A phenylalanine on a short helix is the most distinctive residue of this site, which lies on a polymerase beta nucleotidyltransferase domain-containing protein from Brevundimonas. Its partner is a helical minibinder of 85 residues.

Target sequence: MRRAIALTRLRHLEPTLRGQGVDHLYLFGSVARDEARATSDVDVAFDVRPGASFDAFDQGRICLDLAEALGVSAVDFVERRTFSPRFAREVEPELLRVF

Starting binder: MSDVEELEEIFREYLARMRRREPDGEFQEKMAELGEKFESISDEEIERIAEEIPKNERERRMARYFLAFIKNWKRMRKRLKALEQ

A model of the two together, with the target as the first chain:
């Protein structure tokens, strides 16, 4: 999936995602670098709004919704605060803010 | 306890918490800690658990969300391990 297409589709979801407790959304990985192949996964990172109720079921539901909206089989949907220091160093230079 | 049995117990606890409408903060952290341990459990076995344990339509819907969460965790833990090498 091309970077510009992923950004456009994800931005259309901003009101819905904010209503579900998502404060910020980012692309990373091959799509964010605009190097994705047709079979590449889409990597999405997020922040939860302070004070929002957000659990494993919320995360799983949004993961499925994003896959459907992007027309891909799977999306990696990861909360940014759970990045290990090593993972953060690898990913942060390429984070692309969606909202 | 086997890894499958442990996952079944955790999944039953998730569904019970949802019935009681309790906060899930500590349990989500427990799942993160156990995700690596469950990497050997096939997606097919996880799907079986998600099908067999729910008792009604609402729980089956929650089970699908839980399944998506676990599969996502398994993928991300594999990527973290790859970076550690």
């Amino acid at each position: 999936m091309r970077r510009a297409i992923a950004l456009t589709r994800l931005r259309h979801l901003e009101p819905t995602l904010r209503g579900q407790g998502v404060d910020h959304l980012y692309l990373f990985g091959s799509v964010a670098r605009d190097e994705a192949r047709a079979t590449s996964d889409v990597d999405v990172a997020f922040d939860v709004r302070p004070g929002a109720s957000f659990d494993a079921f919320d995360q799983g539901r949004i993961c499925l919704d994003l896959a459907e909206a992007l027309g891909v089989s799977a999306v990696d949907f990861v909360e940014r605060r759970t990045f290990s220091p090593r993972f953060a160093r690898e990913v942060e230079p390429e984070l692309l803010r969606v909202f | 306890m086997s890894d499958v049995e442990e996952l079944e117990e955790i999944f039953r606890e998730y569904l019970a918490r949802m019935r009681r409408r309790e906060p899930d903060g500590e349990f989500q952290e427990k799942m993160a800690e156990l995700g690596e341990k469950f990497e050997s459990i096939s997606d097919e076995e996880i799907e079986r658990i998600a099908e067999e344990i729910p008792k009604n339509e609402r729980e089956r819907r929650m089970a699908r969300y839980f399944l998506a969460f676990i599969k996502n965790w398994k993928r991300m833990r594999k990527r973290l391990k790859a970076l550690e090498q």

All structures and outcomes here are computed predictions, untested by experiment.

That phenylalanine, target F57, initially meets binder Y14 from helix 1 and M62, Y65 and F66 from helix 4. Helix 4 continues past the target's acidic D43 and D76 to its F87. Each candidate edits the baseline, the best binder so far.

## Candidate 1

Together, Q28D, F69P, R75M and M76D are predicted to impair binding severely. No reliable pose emerges. Proline probably disrupts helix 4, while the edits at 75 and 76 remove a salt bridge to target D76 and put a like charge beside it.

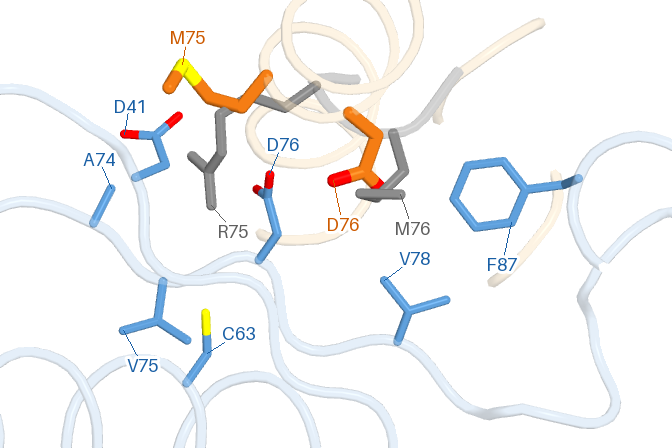
M76D and R75M laid onto the earlier pose near target V75, D76 and V78, with old side chains gray, new ones orange and target residues blue. Here and below, any dashes link polar atoms that lie close in one sampled model; a bond that most other predictions lack is treated as absent in the text.

## Candidate 2

With L80M, predicted affinity increases. Leucine only grazes target S84 and F87, whereas methionine rests against both, plus T82 and F83. Its longer, flexible chain plausibly reaches a surface that branched leucine cannot. This becomes the baseline.

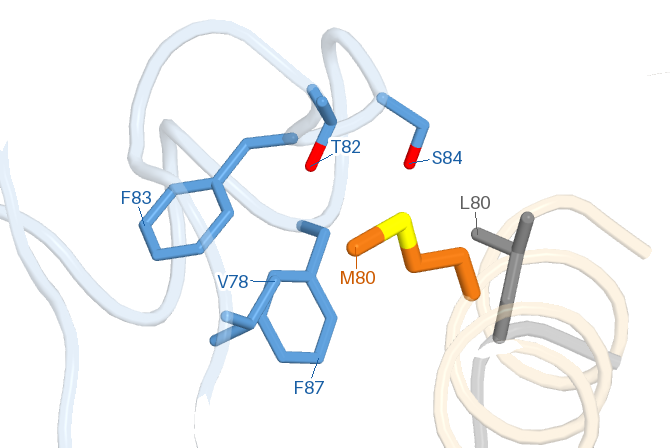
L80M beside target T82, F83, S84 and F87.

## Candidate 3

The combination F27Y, M31I, F66V and M76A underperforms in silico and is dropped. Binder positions 27 and 31 lose their hold on target F57 and A56, respectively, although V66 still touches F57. Alanine at 76 keeps target V78 but gives up D76 and F87. Thinner packing in several places may add up.

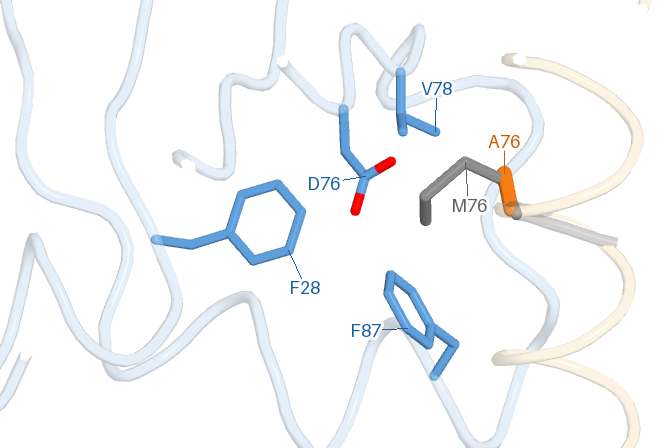
M76A near target D76, V78 and F87.

## Candidate 4

Q28T, M62L, A63M and Y65H are jointly predicted to be beneficial, and all are carried forward. Binder L62 keeps target F57, and H65 keeps F57 and R61 while releasing L64. Binder T28 and M63 make no lasting contact, but Y14 and F66 gain target A56. Closer seating there may explain the gain, though no edit is isolated.

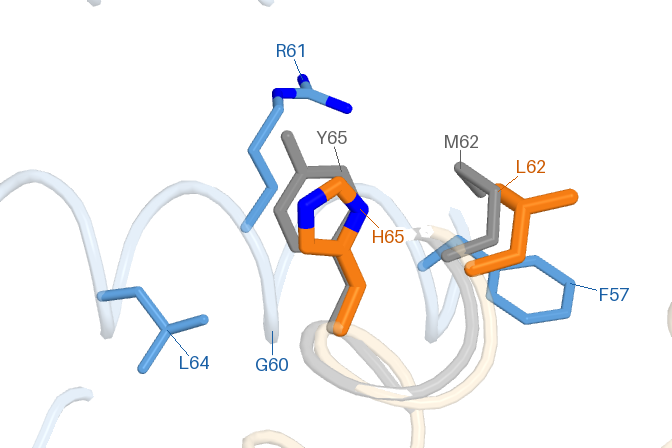
Y65H and M62L beside target F57, R61 and L64.

## Candidate 5

After F66K, A68G, F69K and E84Q, predicted affinity decreases sharply, and the binder cannot be placed with confidence. Lysines replace two rings that covered target A56, F57 and Q59, presumably trading nonpolar packing for the cost of burying charge. Glycine may also loosen the helix.

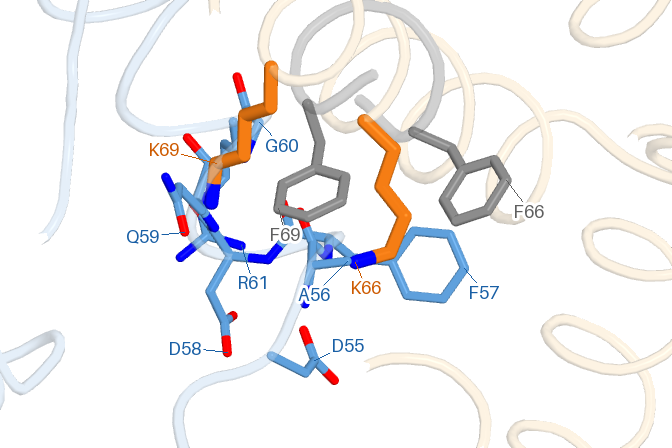
F69K and F66K laid onto the earlier pose near target A56, F57 and Q59.

## Candidate 6

The set L15I, D24Y, R79F and E84R is predicted to be strongly deleterious. Without a dependable pose, only the old contacts offer clues. Binder L15 lay against target F57, and D24 against target D55. Phenylalanine at 79 cannot replace arginine's salt bridges to target D43 and D76, a likely contributor.

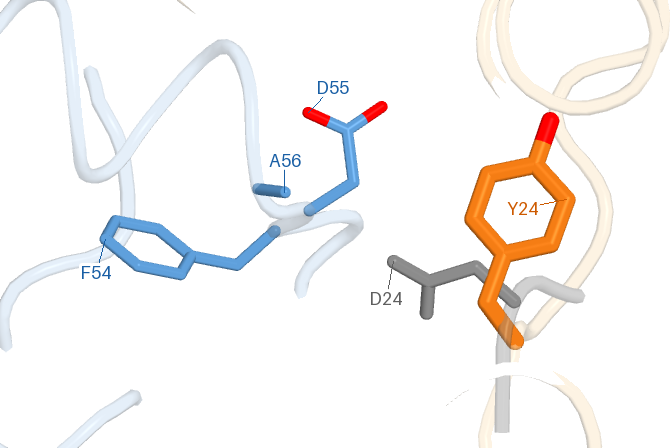
D24Y laid onto the earlier pose near target F54, D55 and A56.

## Candidate 7

R64K, W73Q, R79K and L83A are predicted to improve binding and form the new baseline. Binder K79 retains the salt bridges to target D43 and D76 and adds D41, suggesting that its compact charged tip suits this acidic cluster. Binder K64 still meets target L64, and Q73 just brushes target Q59. Alanine at 83 keeps target F87 but sheds R86 and E90. The credit belongs to the group.

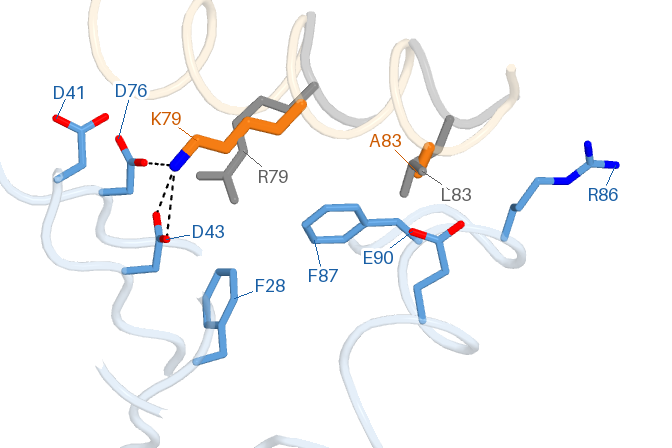
R79K and L83A with target D41, D43, D76 and F87.

## Candidate 8

Carrying L62E, A68Y, F69L and K79R, this candidate underperforms badly in silico. Binder E62 trades target F57 for a salt bridge with R61, and L69 leaves target A56 and Q59 for G60. The pose shifts, perhaps because tyrosine cannot fit where alanine faced target G60. Binder F11 and L15 lose target F57, and new salt bridges from binder R17 apparently do not compensate.

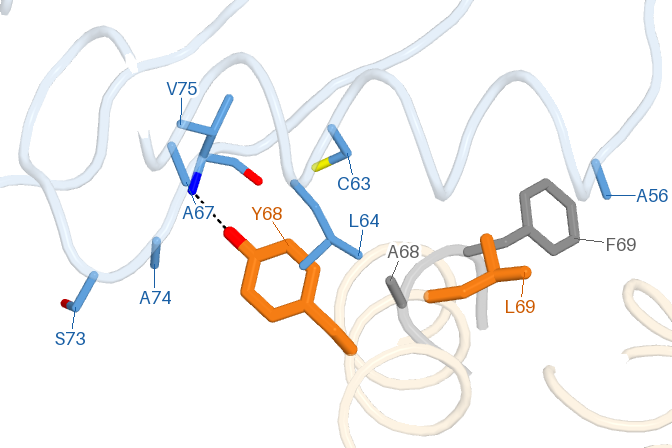
A68Y and F69L near target A56, C63, L64 and V75.

## Candidate 9

E84D is predicted to be neutral, so the baseline stands. The shorter acid keeps the backbone hydrogen bond to target R86 and exchanges packing there for a hydrogen bond to target S84, seemingly an even trade.

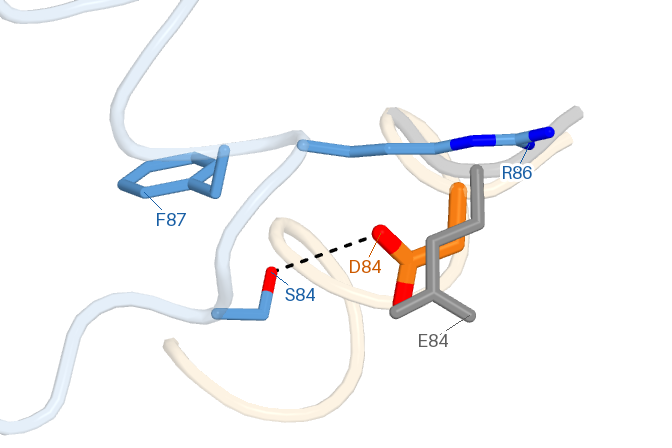
E84D beside target S84, R86 and F87.

## Candidate 10

E29R leaves predicted affinity essentially unchanged and is not kept. Neither side chain at this helix 2 position engages the target steadily, which may be why the charge reversal is tolerated.

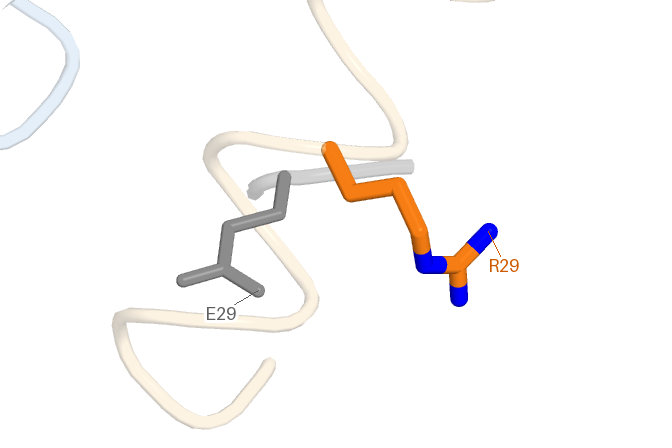
E29R, with the old binder laid onto the new pose and no target residue close enough to draw.

## Candidate 11

L62Y, A68R, F69W and A83S are predicted to impair binding greatly. The edited positions keep their partners, and W69 even adds a hydrogen bond to target Q59. However, binder Y14 loses target A56, and L15 loses target F57. Bulkier side chains on helix 4 may be holding helix 1 away.

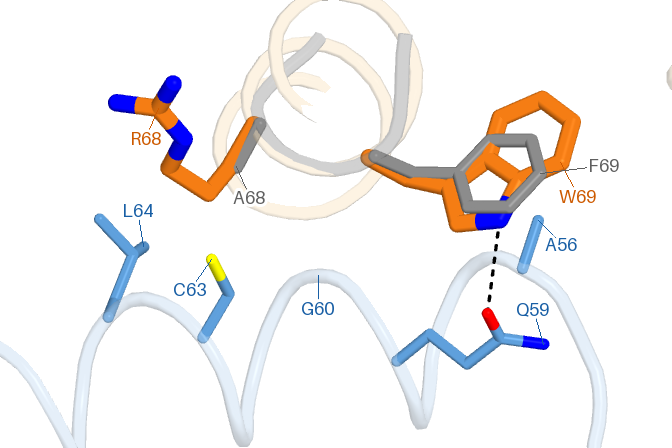
F69W and A68R against target A56, Q59, G60 and L64.

## Candidate 12

With V4E, M31A, E51A and M76I, the candidate roughly matches the baseline in silico without replacing it. Binder positions 4 and 51 have no stable target contact, and M31 only skimmed target Q59. Isoleucine at 76 keeps target V78 while losing D76 and F87, at little apparent cost.

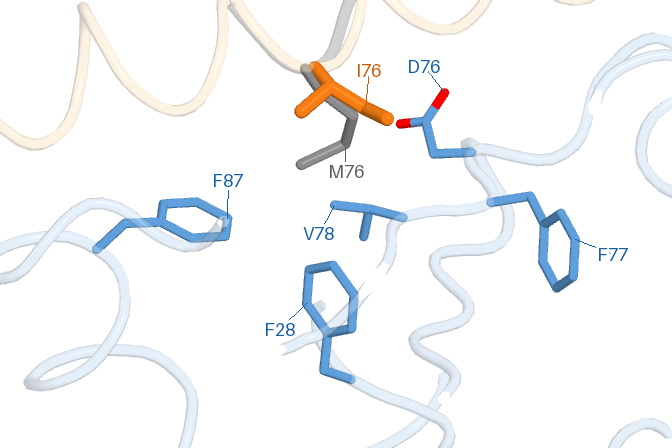
M76I near target D76, V78 and F87.

## Candidate 13

M76V alone is predicted to be neutral, and methionine stays. Valine also touches only target V78. Alanine lost the same contacts in candidate 3, so that setback probably reflects the accompanying edits or alanine's still smaller size.

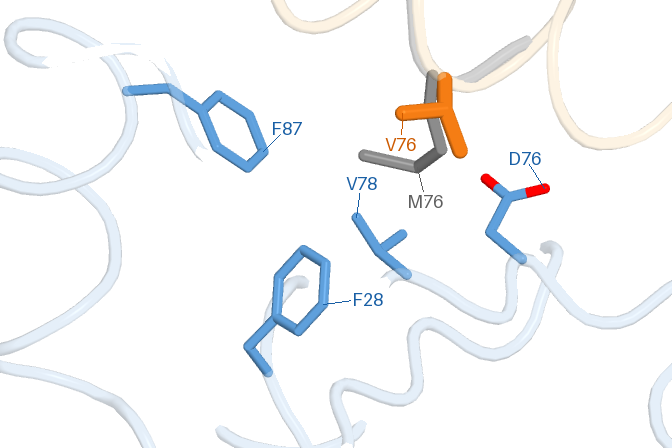
M76V near target D76, V78 and F87.

## Candidate 14

T28S, H65Y, M76I and K79R hardly move predicted affinity and are not adopted. Tyrosine regains target L64, while arginine loses target D41. These effects may cancel, or each may be small, which cautions against crediting H65 or K79 alone for earlier gains.

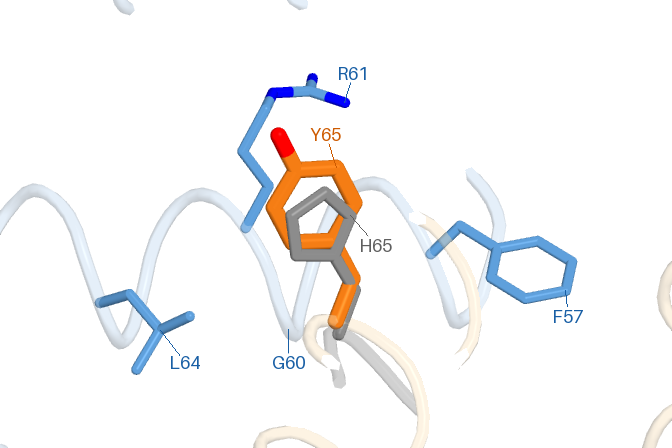
H65Y beside target F57, R61 and L64.

## Candidate 15

E59D is predicted to be highly deleterious. Neither acid contacts the target consistently, yet binder F11 and Y14 lose target F57. Aspartate favors helices less than glutamate does and might unsettle helix 4, but the contacts do not establish a cause.

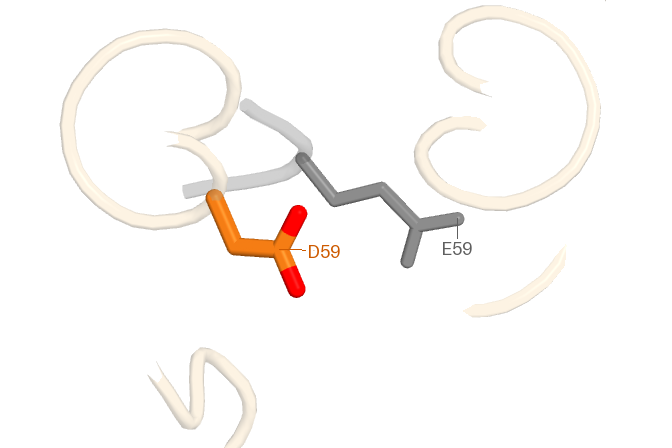
E59D, with no target residue close enough to draw.

## Candidate 16

With E8R, predicted affinity decreases steeply. This helix 1 position has no steady target partner before or after, but nearby F11 and L15 lose target F57, and Y14 loses target A56. Reversing the charge may displace helix 1, though the mechanism is unclear.

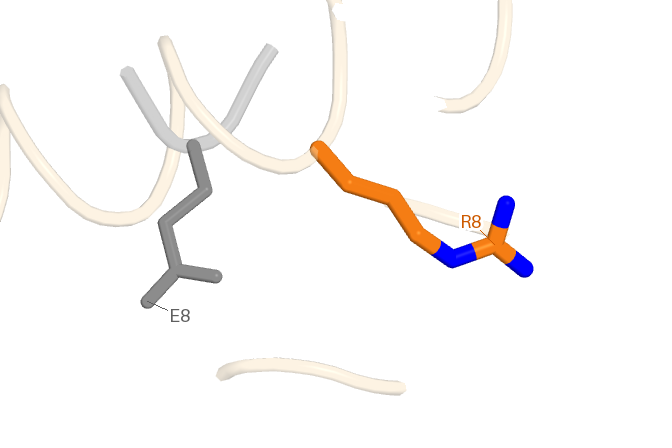
E8R, with no target residue close enough to draw.

## What the target wants

Candidate 7 is the best overall, far outperforming the start in silico with a confidently modelled interface. It carries Q28T, M62L, A63M, R64K, Y65H, W73Q, R79K, L80M and L83A.

Final binder: MSDVEELEEIFREYLARMRRREPDGEFTEKMAELGEKFESISDEEIERIAEEIPKNERERRLMKHFLAFIKNQKRMRKKMKAAEQ

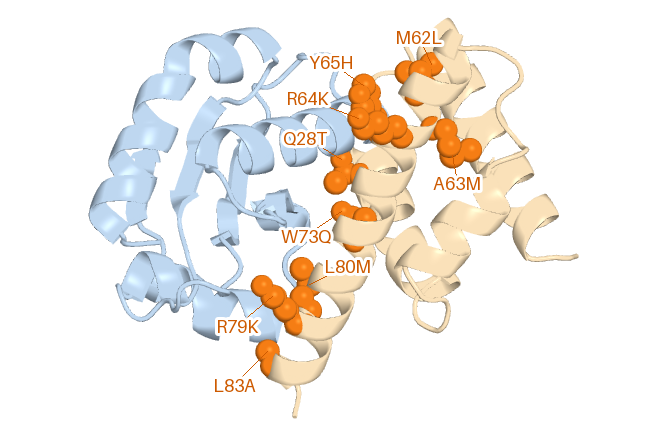
The final complex, with the target pale blue, the binder pale orange and side chains that differ from the start as orange spheres.

The predictions favor a largely nonpolar, aromatic enclosure for target F57, built from binder F11, Y14, L15, M18, L62, H65 and F66. Beside it, they favor small A68 against target G60 and F69 against target A56 and Q59, although these positions were edited only in groups.

Farther along helix 4, binder N72 and R75 hydrogen bond to the target backbone, and positive charges at 75 and 79 meet its aspartates. Methionine, isoleucine or valine serves at 76, and methionine is preferred to leucine at 80, the only gain traced to a single edit.

The predictions disfavor proline in helix 4, added charge in the packing around target F57, bulk at 68 and loss of the basic pair. They also favor keeping binder E8 and E59, where an edit away from the interface can cost helix 1 much of its modelled hold on the target.